# Reviewing a nanobody against a DUF4936 family protein

An aspartate sits at the middle of a highly charged helical face on the target, a DUF4936 family protein from Pseudomonadota. Other acidic residues and small alanines surround it, with arginines along the edges.

Target sequence, possibly one domain of the full protein: MVSYYIYYRVRPDLAPSAARATLGALQAALARRTGVRGRLLHRADDAATFMEIYDDVSDADRFEDALRDEVDAHRADELLVPGTSRHMERFVPCA

Starting binder, a nanobody of 113 residues: DVQLQASGGGSVQAGGSLRLSCVASQNILDDYIMGWYRQVPGSQRERVALIRDDFTKLAGSVEGRFTISRDNAKNSIYLQMNNLKPEDSAVYYCRAAGRRDYWGQGTQVTVSS

The predicted pose of the binder on its target:
């Protein structure tokens, strides 16, 4: 089981609702394809810094393939501060 | 159950063109990310192109030479391949990615120098 923590900063010139709508549509598509429901948060002290959380994913390869496709299909990289990227961290349960 | 049938492969000299077609047995193009992948023996399949609605994306190695398109009335997607290079030789597969993954059987493209 892998949990994913994906963070990035969205361009501050975008309306916050527009970024959330795109990211929400991306997460809805992932849930339809994989059954994995995500969460979307932003930093308490920086509303432009987002965190996507996907907990306890059993089929990591299938999920990561779907995530790559849906990031492309929703143009999620176009939301970001230019020259930056989505940062993904993978966590597993402690033994 | 969805069946995908790919066609249009063949042999062509470098610089030539081919057009691949993929027909779905059901009306699924609006609900699935459709795409083309290719594979040479001994390698993993490589993503060549994706399409959903008006969104398209090409692999960097084929951008400017290949175009992906769709015709919903015919349940079909197409890959127009121009200025073909020997490096483009592979078996080309179409894919429908969504709640399930469906793959076509592939069509061989061979580009000779």
């Amino acid at each position: 089981m892998v949990s994913y923590y994906i963070y990035y900063r969205v361009r501050p010139d975008l309306a916050p609702s527009a970024a959330r709508a795109t990211l929400g549509a991306l997460q809805a598509a992932l849930a339809r394809r994989t059954g994995v429901r995500g969460r979307l948060l932003h930093r308490a002290d920086d509303a432009a810094t987002f965190m996507e959380i996907y907990d306890d994913v059993s089929d990591a390869d299938r999920f990561e393939d779907a995530l790559r496709d849906e990031v492309d299909a929703h143009r999620a990289d176009e939301l970001l501060v230019p020259g930056t990227s989505r940062h993904m961290e993978r966590f597993v349960p402690c033994a | 159950d969805v069946q995908l049938q790919a066609s249009g492969g063949g042999s062509v000299q470098a610089g030539g063109s081919l057009r691949l077609s993929c027909v779905a047995s059901q009306n699924i193009l609006d609900d699935y990310i459709m795409g083309w992948y290719r594979q040479v023996p001994g390698s993993q399949r490589e993503r060549v192109a994706l399409i959903r609605d008006d969104f398209t994306k090409l692999a960097g190695s084929v951008e400017g030479r290949f175009t992906i398109s769709r015709d919903n009335a015919k349940n079909s997607i197409y890959l127009q391949m121009n200025n073909l290079k020997p490096e483009d030789s592979a078996v080309y597969y179409c894919r429908a990615a969504g709640r399930r993954d469906y793959w076509g059987q592939g069509t061989q493209v061979t580009v000779s120098s």

Every structure and binding outcome here is computed, and none is measured. Numbering runs sequentially along each chain and follows no antibody scheme.

The central aspartate is the target's D69. In the starting model, binder I33 in CDR1 rests against it and A73, while framework R47 and CDR3's R95 form salt bridges to it. From CDR2, R52 pairs with target E70, K57 pairs with D72, and F55 lies over D72, A73 and R75.

Each round makes substitutions in the binder and compares the result with the parent sequence, the best design up to that point.

## Round 1: I33R and F55I

It seems from the prediction that the I33R, F55I variant binds the target less strongly than the parent sequence. The model cannot place it reliably. An arginine might be expected to suit target D69, but the pair removes a nonpolar contact at 33 and an aromatic ring at 55. Neither substitution can be blamed alone, and both are set aside.

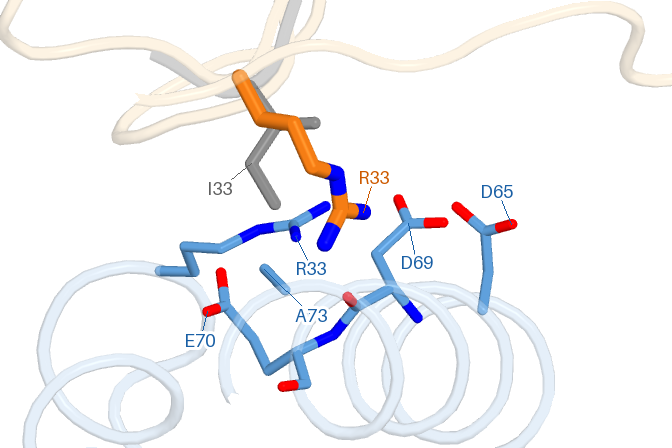
I33R laid onto the parent's pose near target D69, E70 and A73, with the old side chain gray, the new one orange and target residues blue. Throughout, dashed lines are the polar contacts of just the one model drawn; some don't hold up in repeat predictions, and the text doesn't count them.

## Round 2: I33F

In this binder, I33F leaves predicted binding about the same. The ring keeps isoleucine's contacts with target D69 and A73 and reaches E70, while CDR3 gains hydrogen bonds to target R62 and R32. However, binder R95 loses its salt bridge to D69, and F55 leaves target R75. Gains and losses may cancel, and the parent sequence stays.

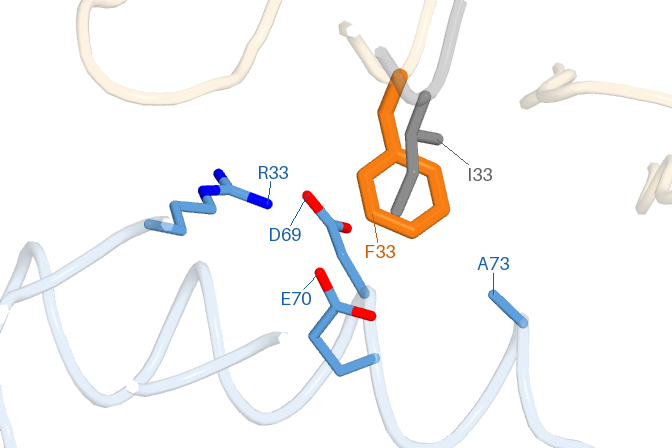
I33F beside target R33, D69, E70 and A73.

## Round 3: L58Y and A97G

The L58Y, A97G variant is dropped, with weaker predicted binding and no dependable pose. Binder L58 in CDR2 has no lasting target contact in the parent, and A97 in CDR3 only grazes target R33 and D69. Glycine could loosen the loop, but the contacts do not show which substitution does the harm.

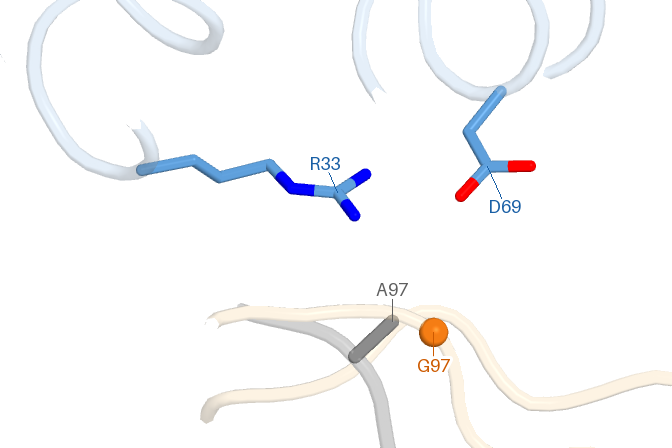
A97G beside target R33 and D69.

## Round 4: F55L

The F55L variant appears, in the model, to bind less strongly than the parent sequence, and it is not kept. Phenylalanine spreads across target D72, A73 and R75, whereas with leucine the binder's placement is uncertain. In this background, the smaller side chain may cover too little of that surface.

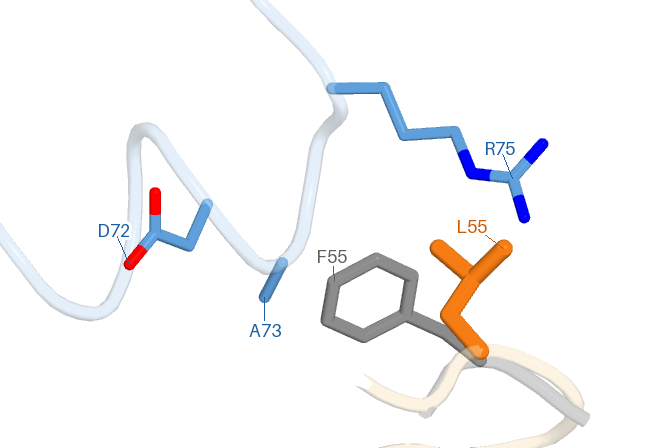
F55L laid onto the parent's pose near target D72, A73 and R75.

## Round 5: I33L

Here I33L boosts predicted binding and is carried forward. Leucine keeps the contact with target D69 but gives up A73. The backbone of binder G98 gains a hydrogen bond to target R62, and F55 leaves R75. Both shifts also occur with I33F, which brings no gain, so the contacts do not readily explain the improvement.

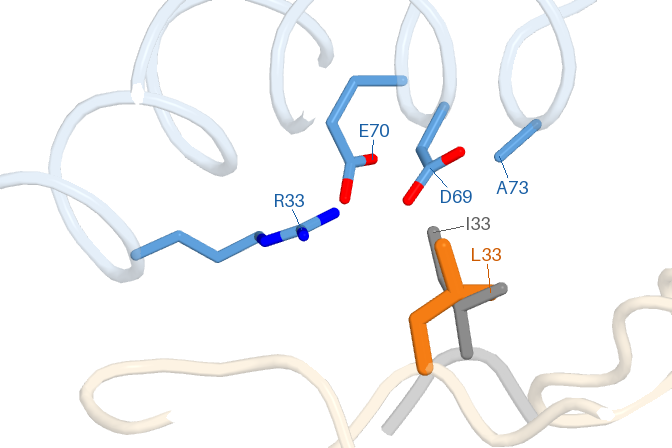
I33L beside target R33, D69, E70 and A73.

## Round 6: L33F and F55N

The L33F, F55N variant is a keeper, predicted to bind the target better. F33 covers target D69 and A73, and N55 trades the old ring's contacts with D72 and A73 for a hydrogen bond to the A73 backbone. Binder L50 in CDR2 now settles against D72 and A73, although R52 comes near the like charge of target R33. The pair may redistribute nonpolar contact along the helix, but the credit cannot be divided.

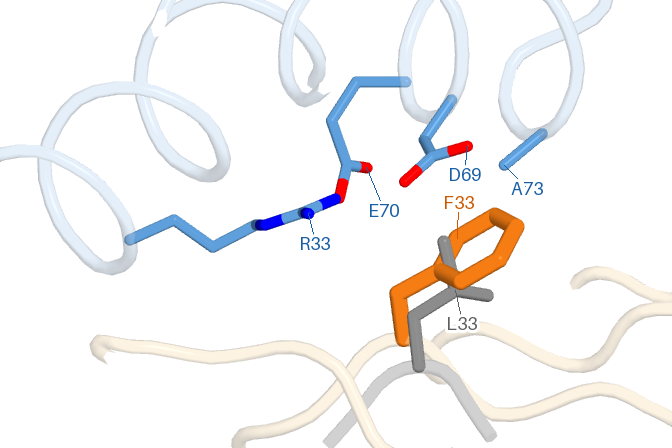
L33F beside target R33, D69, E70 and A73.

## Round 7: R100V

The prediction suggests that R100V binds far less strongly than the parent sequence, so R100 stays. This CDR3 arginine only brushes target R62, yet the valine variant has no trustworthy pose. So light a contact does not explain the loss. A β-branched residue may alter the shape of the loop.

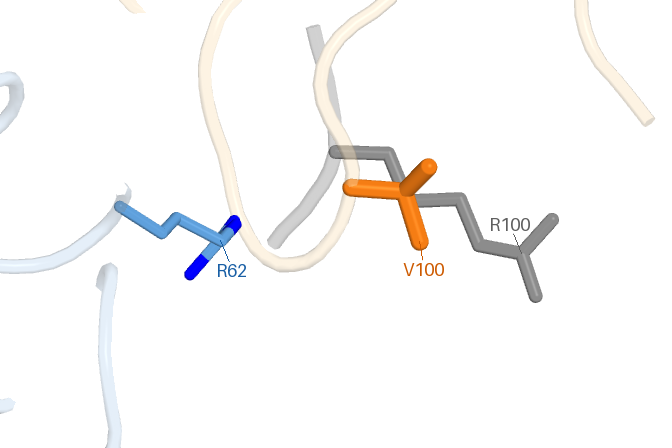
R100V beside target R62.

## Round 8: N55L

In this binder, N55L strengthens computed binding and joins the parent sequence. The hydrogen bond to the target's A73 backbone gives way to a contact with H74. Leucine at this position does worse than phenylalanine in round 4, when position 33 holds isoleucine. The comparison and the background both differ now, and leucine's value may depend on how the rest of the binder sits.

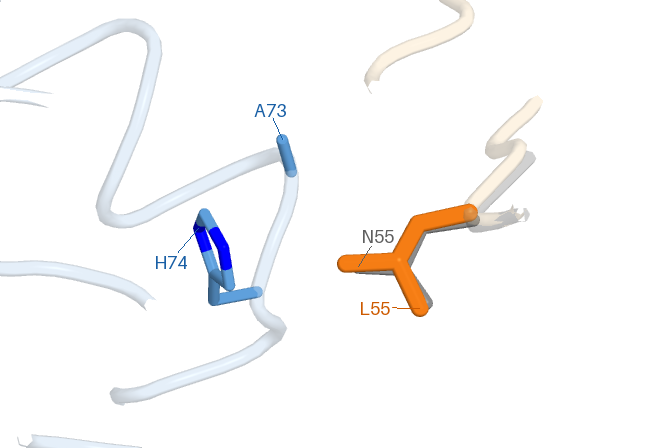
N55L beside target A73 and H74.

## Round 9: D101G

The D101G variant is discarded, as it is predicted to bind far worse. In the parent, this CDR3 aspartate forms a salt bridge with target R62, and without it the model finds no settled pose. Glycine removes the charge and frees the backbone, and either effect could unseat the loop.

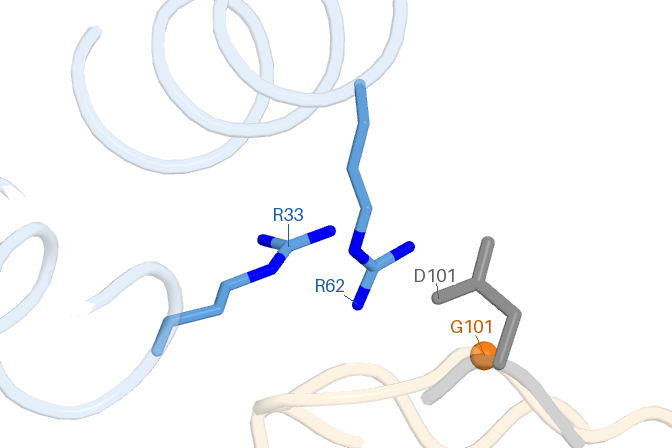
D101G laid onto the parent's pose near target R33 and R62.

## Round 10: T56Q

The T56Q variant seems, by prediction, to bind far more weakly than the parent sequence and is left behind. Binder T56 in CDR2 makes a hydrogen bond to target R75 through its backbone. Glutamine could in principle do the same, yet the pose becomes unreliable. Threonine may help hold that backbone in position.

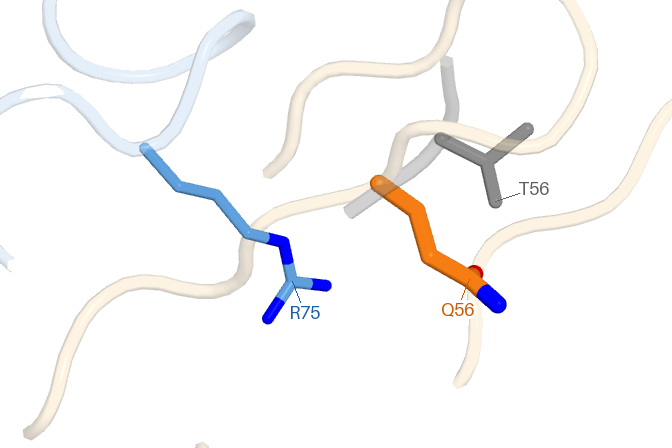
T56Q beside target R75.

## Round 11: D31E

D31E sharply reduces modelled binding, and the aspartate is retained. Binder D31 in CDR1 makes only glancing contact with target R32. Glutamate keeps the charge and adds a single methylene, but the variant cannot be placed with confidence. The contacts offer no clear reason.

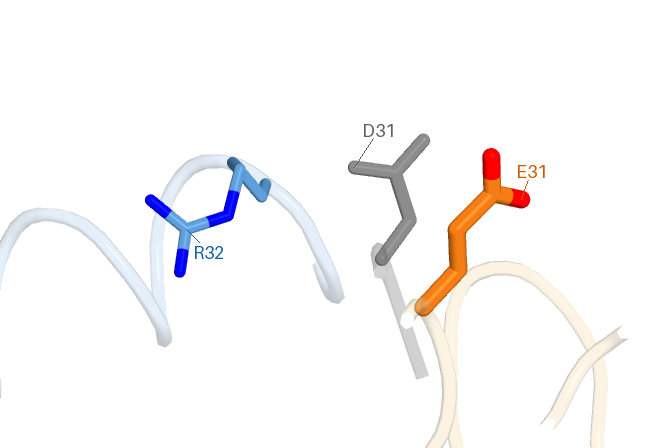
D31E beside target R32.

## Round 12: L55P

The L55P variant is dropped, with much poorer predicted binding. Leucine leans on target H74, while proline yields no convincing pose. Proline restricts the backbone and lacks an amide hydrogen, so it may distort CDR2 right beside T56 and its hydrogen bond to the target.

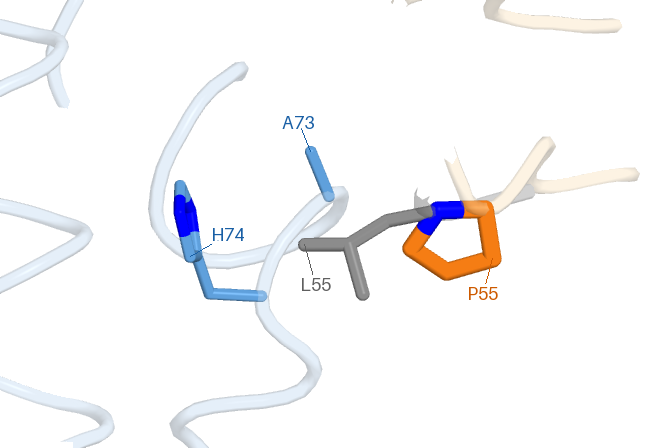
L55P beside target A73 and H74.

## Round 13: G98D

It seems from the model that G98D binds more strongly than the parent sequence, which it replaces. Glycine offers only a backbone hydrogen bond to target R62. Aspartate instead forms a salt bridge with target R32 and a backbone hydrogen bond to target R33, bringing a complementary charge to this basic edge.

The pose also shifts. Binder F33 adds contacts with target R33 and E70, and framework Y37 forms a hydrogen bond with D65. Binder L50 loses A73, but R52 is no longer close to the target's R32 and R33. The gain probably reflects both the new charge pair and this reseating.

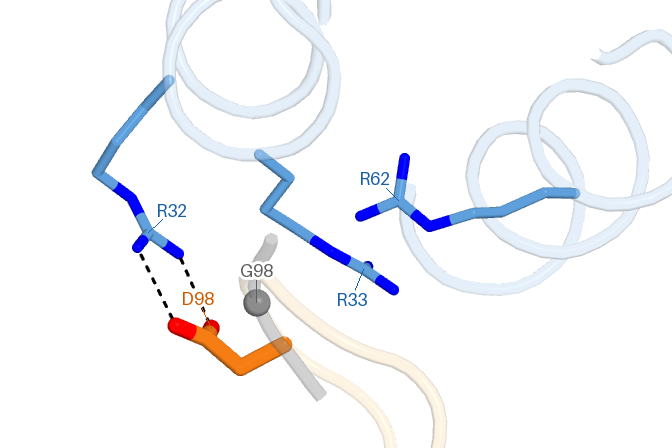
G98D beside target R32, R33 and R62.

## Round 14: F33L

In this binder, F33L greatly weakens predicted binding, so phenylalanine stays. Leucine keeps target D69 and A73 but misses R33 and E70. Binder Y37 loses D65 and R47 loses R68, and new contacts from D31, R47 and L50 apparently fail to compensate. Leucine improves on isoleucine in round 5, but the shifted pose seems to need the ring's wider reach.

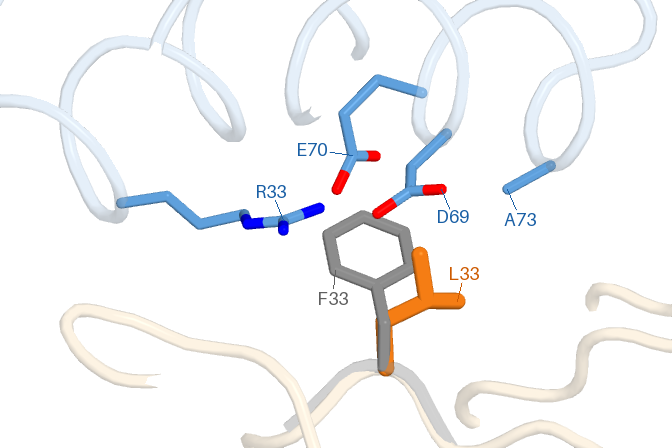
F33L beside target R33, D69, E70 and A73, with the old binder laid onto the new pose.

## Round 15: R95K

The R95K variant is not kept, because it is predicted to bind worse. Arginine pairs with target D69 despite lying near target R33, whereas lysine pairs with D65. Binder Y37 loses its hold on D65, and D98 loses its hydrogen bond to R33. Positive charge alone seems insufficient, and arginine's longer reach and flat guanidinium group may be what suit D69.

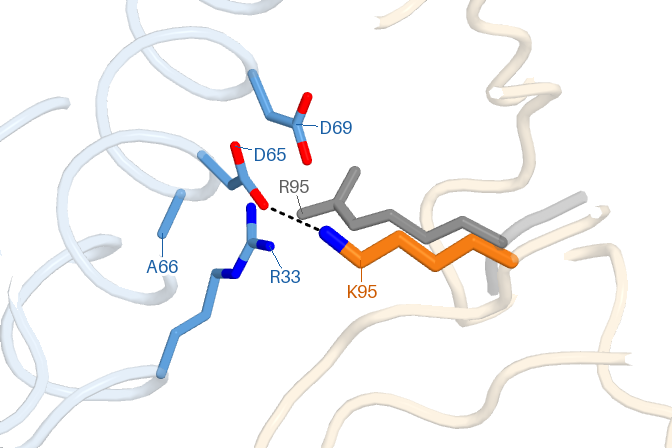
R95K beside target R33, D65, A66 and D69.

## Round 16: F33G and R95S

The F33G, R95S variant is expected to bind far less strongly than the parent sequence, and neither substitution is kept. Together they remove the ring that covers target D69 and the charge that pairs with it, and no reliable pose emerges. This fits a central role for D69 without separating the two effects.

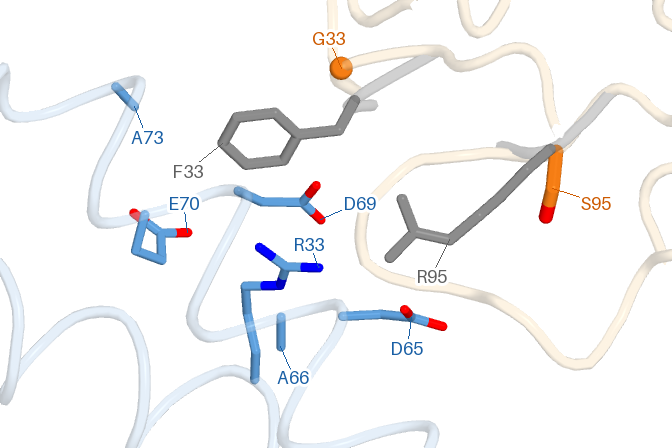
F33G and R95S laid onto the parent's pose near target R33, D65, D69, E70 and A73.

## Round 17: A97L

A97L cuts predicted binding steeply and is rejected. Binder A97 lies just within reach of target R33 and D69, and with leucine the pose is lost. A larger side chain may crowd this spot between R95 and D98. The glycine variant in round 3 also does worse, though it carries a second substitution.

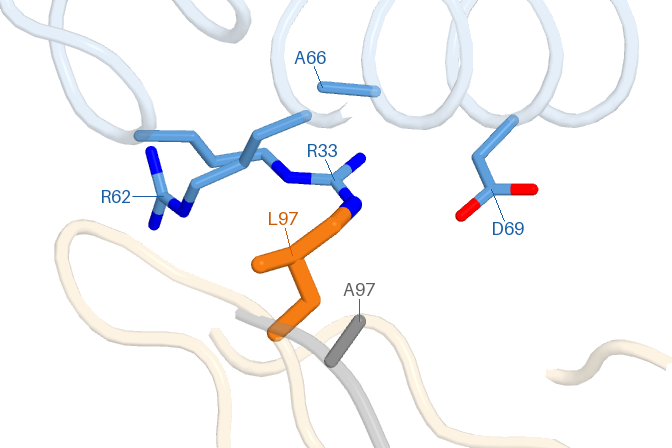
A97L beside target R33, R62, A66 and D69.

## Round 18: R95N

The R95N variant is dropped, with far weaker computed binding and an uncertain pose. Asparagine removes the like-charge approach to target R33, but it is short and neutral and cannot form the salt bridge to D69. Since lysine costs less, both charge and reach probably matter here.

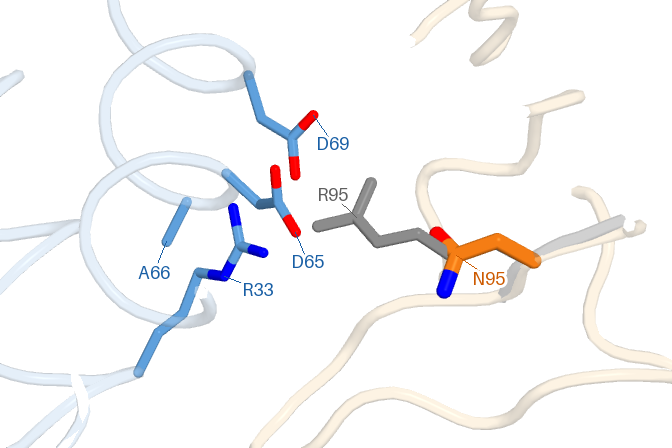
R95N laid onto the parent's pose near target R33, D65, A66 and D69.

## Round 19: F33E

The F33E variant appears, in the prediction, to bind far less strongly than the parent sequence, which stands. The model cannot settle on a placement for it. Glutamate gives up the ring's contacts with target R33, D69, E70 and A73, and it would probably be repelled by the two acids among them.

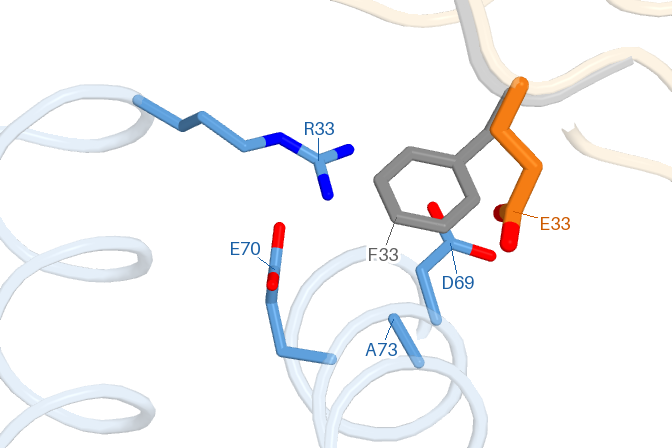
F33E laid onto the parent's pose near target R33, D69, E70 and A73.

## What this target wants from a binder

The best design is the one from round 13, which differs from the start by I33F, F55L and G98D. It is predicted to bind far better than the starting nanobody, and its interface is modelled with confidence.

Final sequence: DVQLQASGGGSVQAGGSLRLSCVASQNILDDYFMGWYRQVPGSQRERVALIRDDLTKLAGSVEGRFTISRDNAKNSIYLQMNNLKPEDSAVYYCRAADRRDYWGQGTQVTVSS

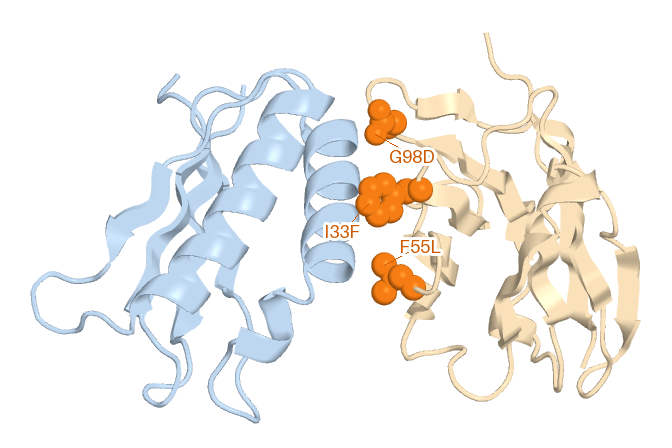
The whole final complex, with the target pale blue, the binder pale orange and the side chains that differ from the start as orange spheres.

At the center, the predictions favor both covering target D69 and pairing with its charge. Binder position 33 does best in the final pose with phenylalanine, which spans target R33, D69, E70 and A73. Position 95 favors arginine for the salt bridge to D69.

At the basic edge, the predictions favor acidic side chains on CDR3, with D98 facing target R32 and D101 facing R62. Toward the end of the helix they favor leucine at 55, which finally rests on target D72 and A73. Binder Y37 at target D65, R47 at R68 and D72, L50 at D69 and D72, K57 at D72, and R99 at R32 and R62 complete the interface, though none is tested by substitution.

The predictions argue against a smaller or acidic residue at 33 in this pose, a shorter or neutral one at 95, bulk at 97, proline at 55 and glycine at 101. They also favor keeping binder D31, T56 and R100, whose side chains seem to do little at the interface but whose replacements prove costly. Preferences at 33 and 55 appear to depend on the background, so a substitution there is worth reassessing whenever its neighbors or the pose change.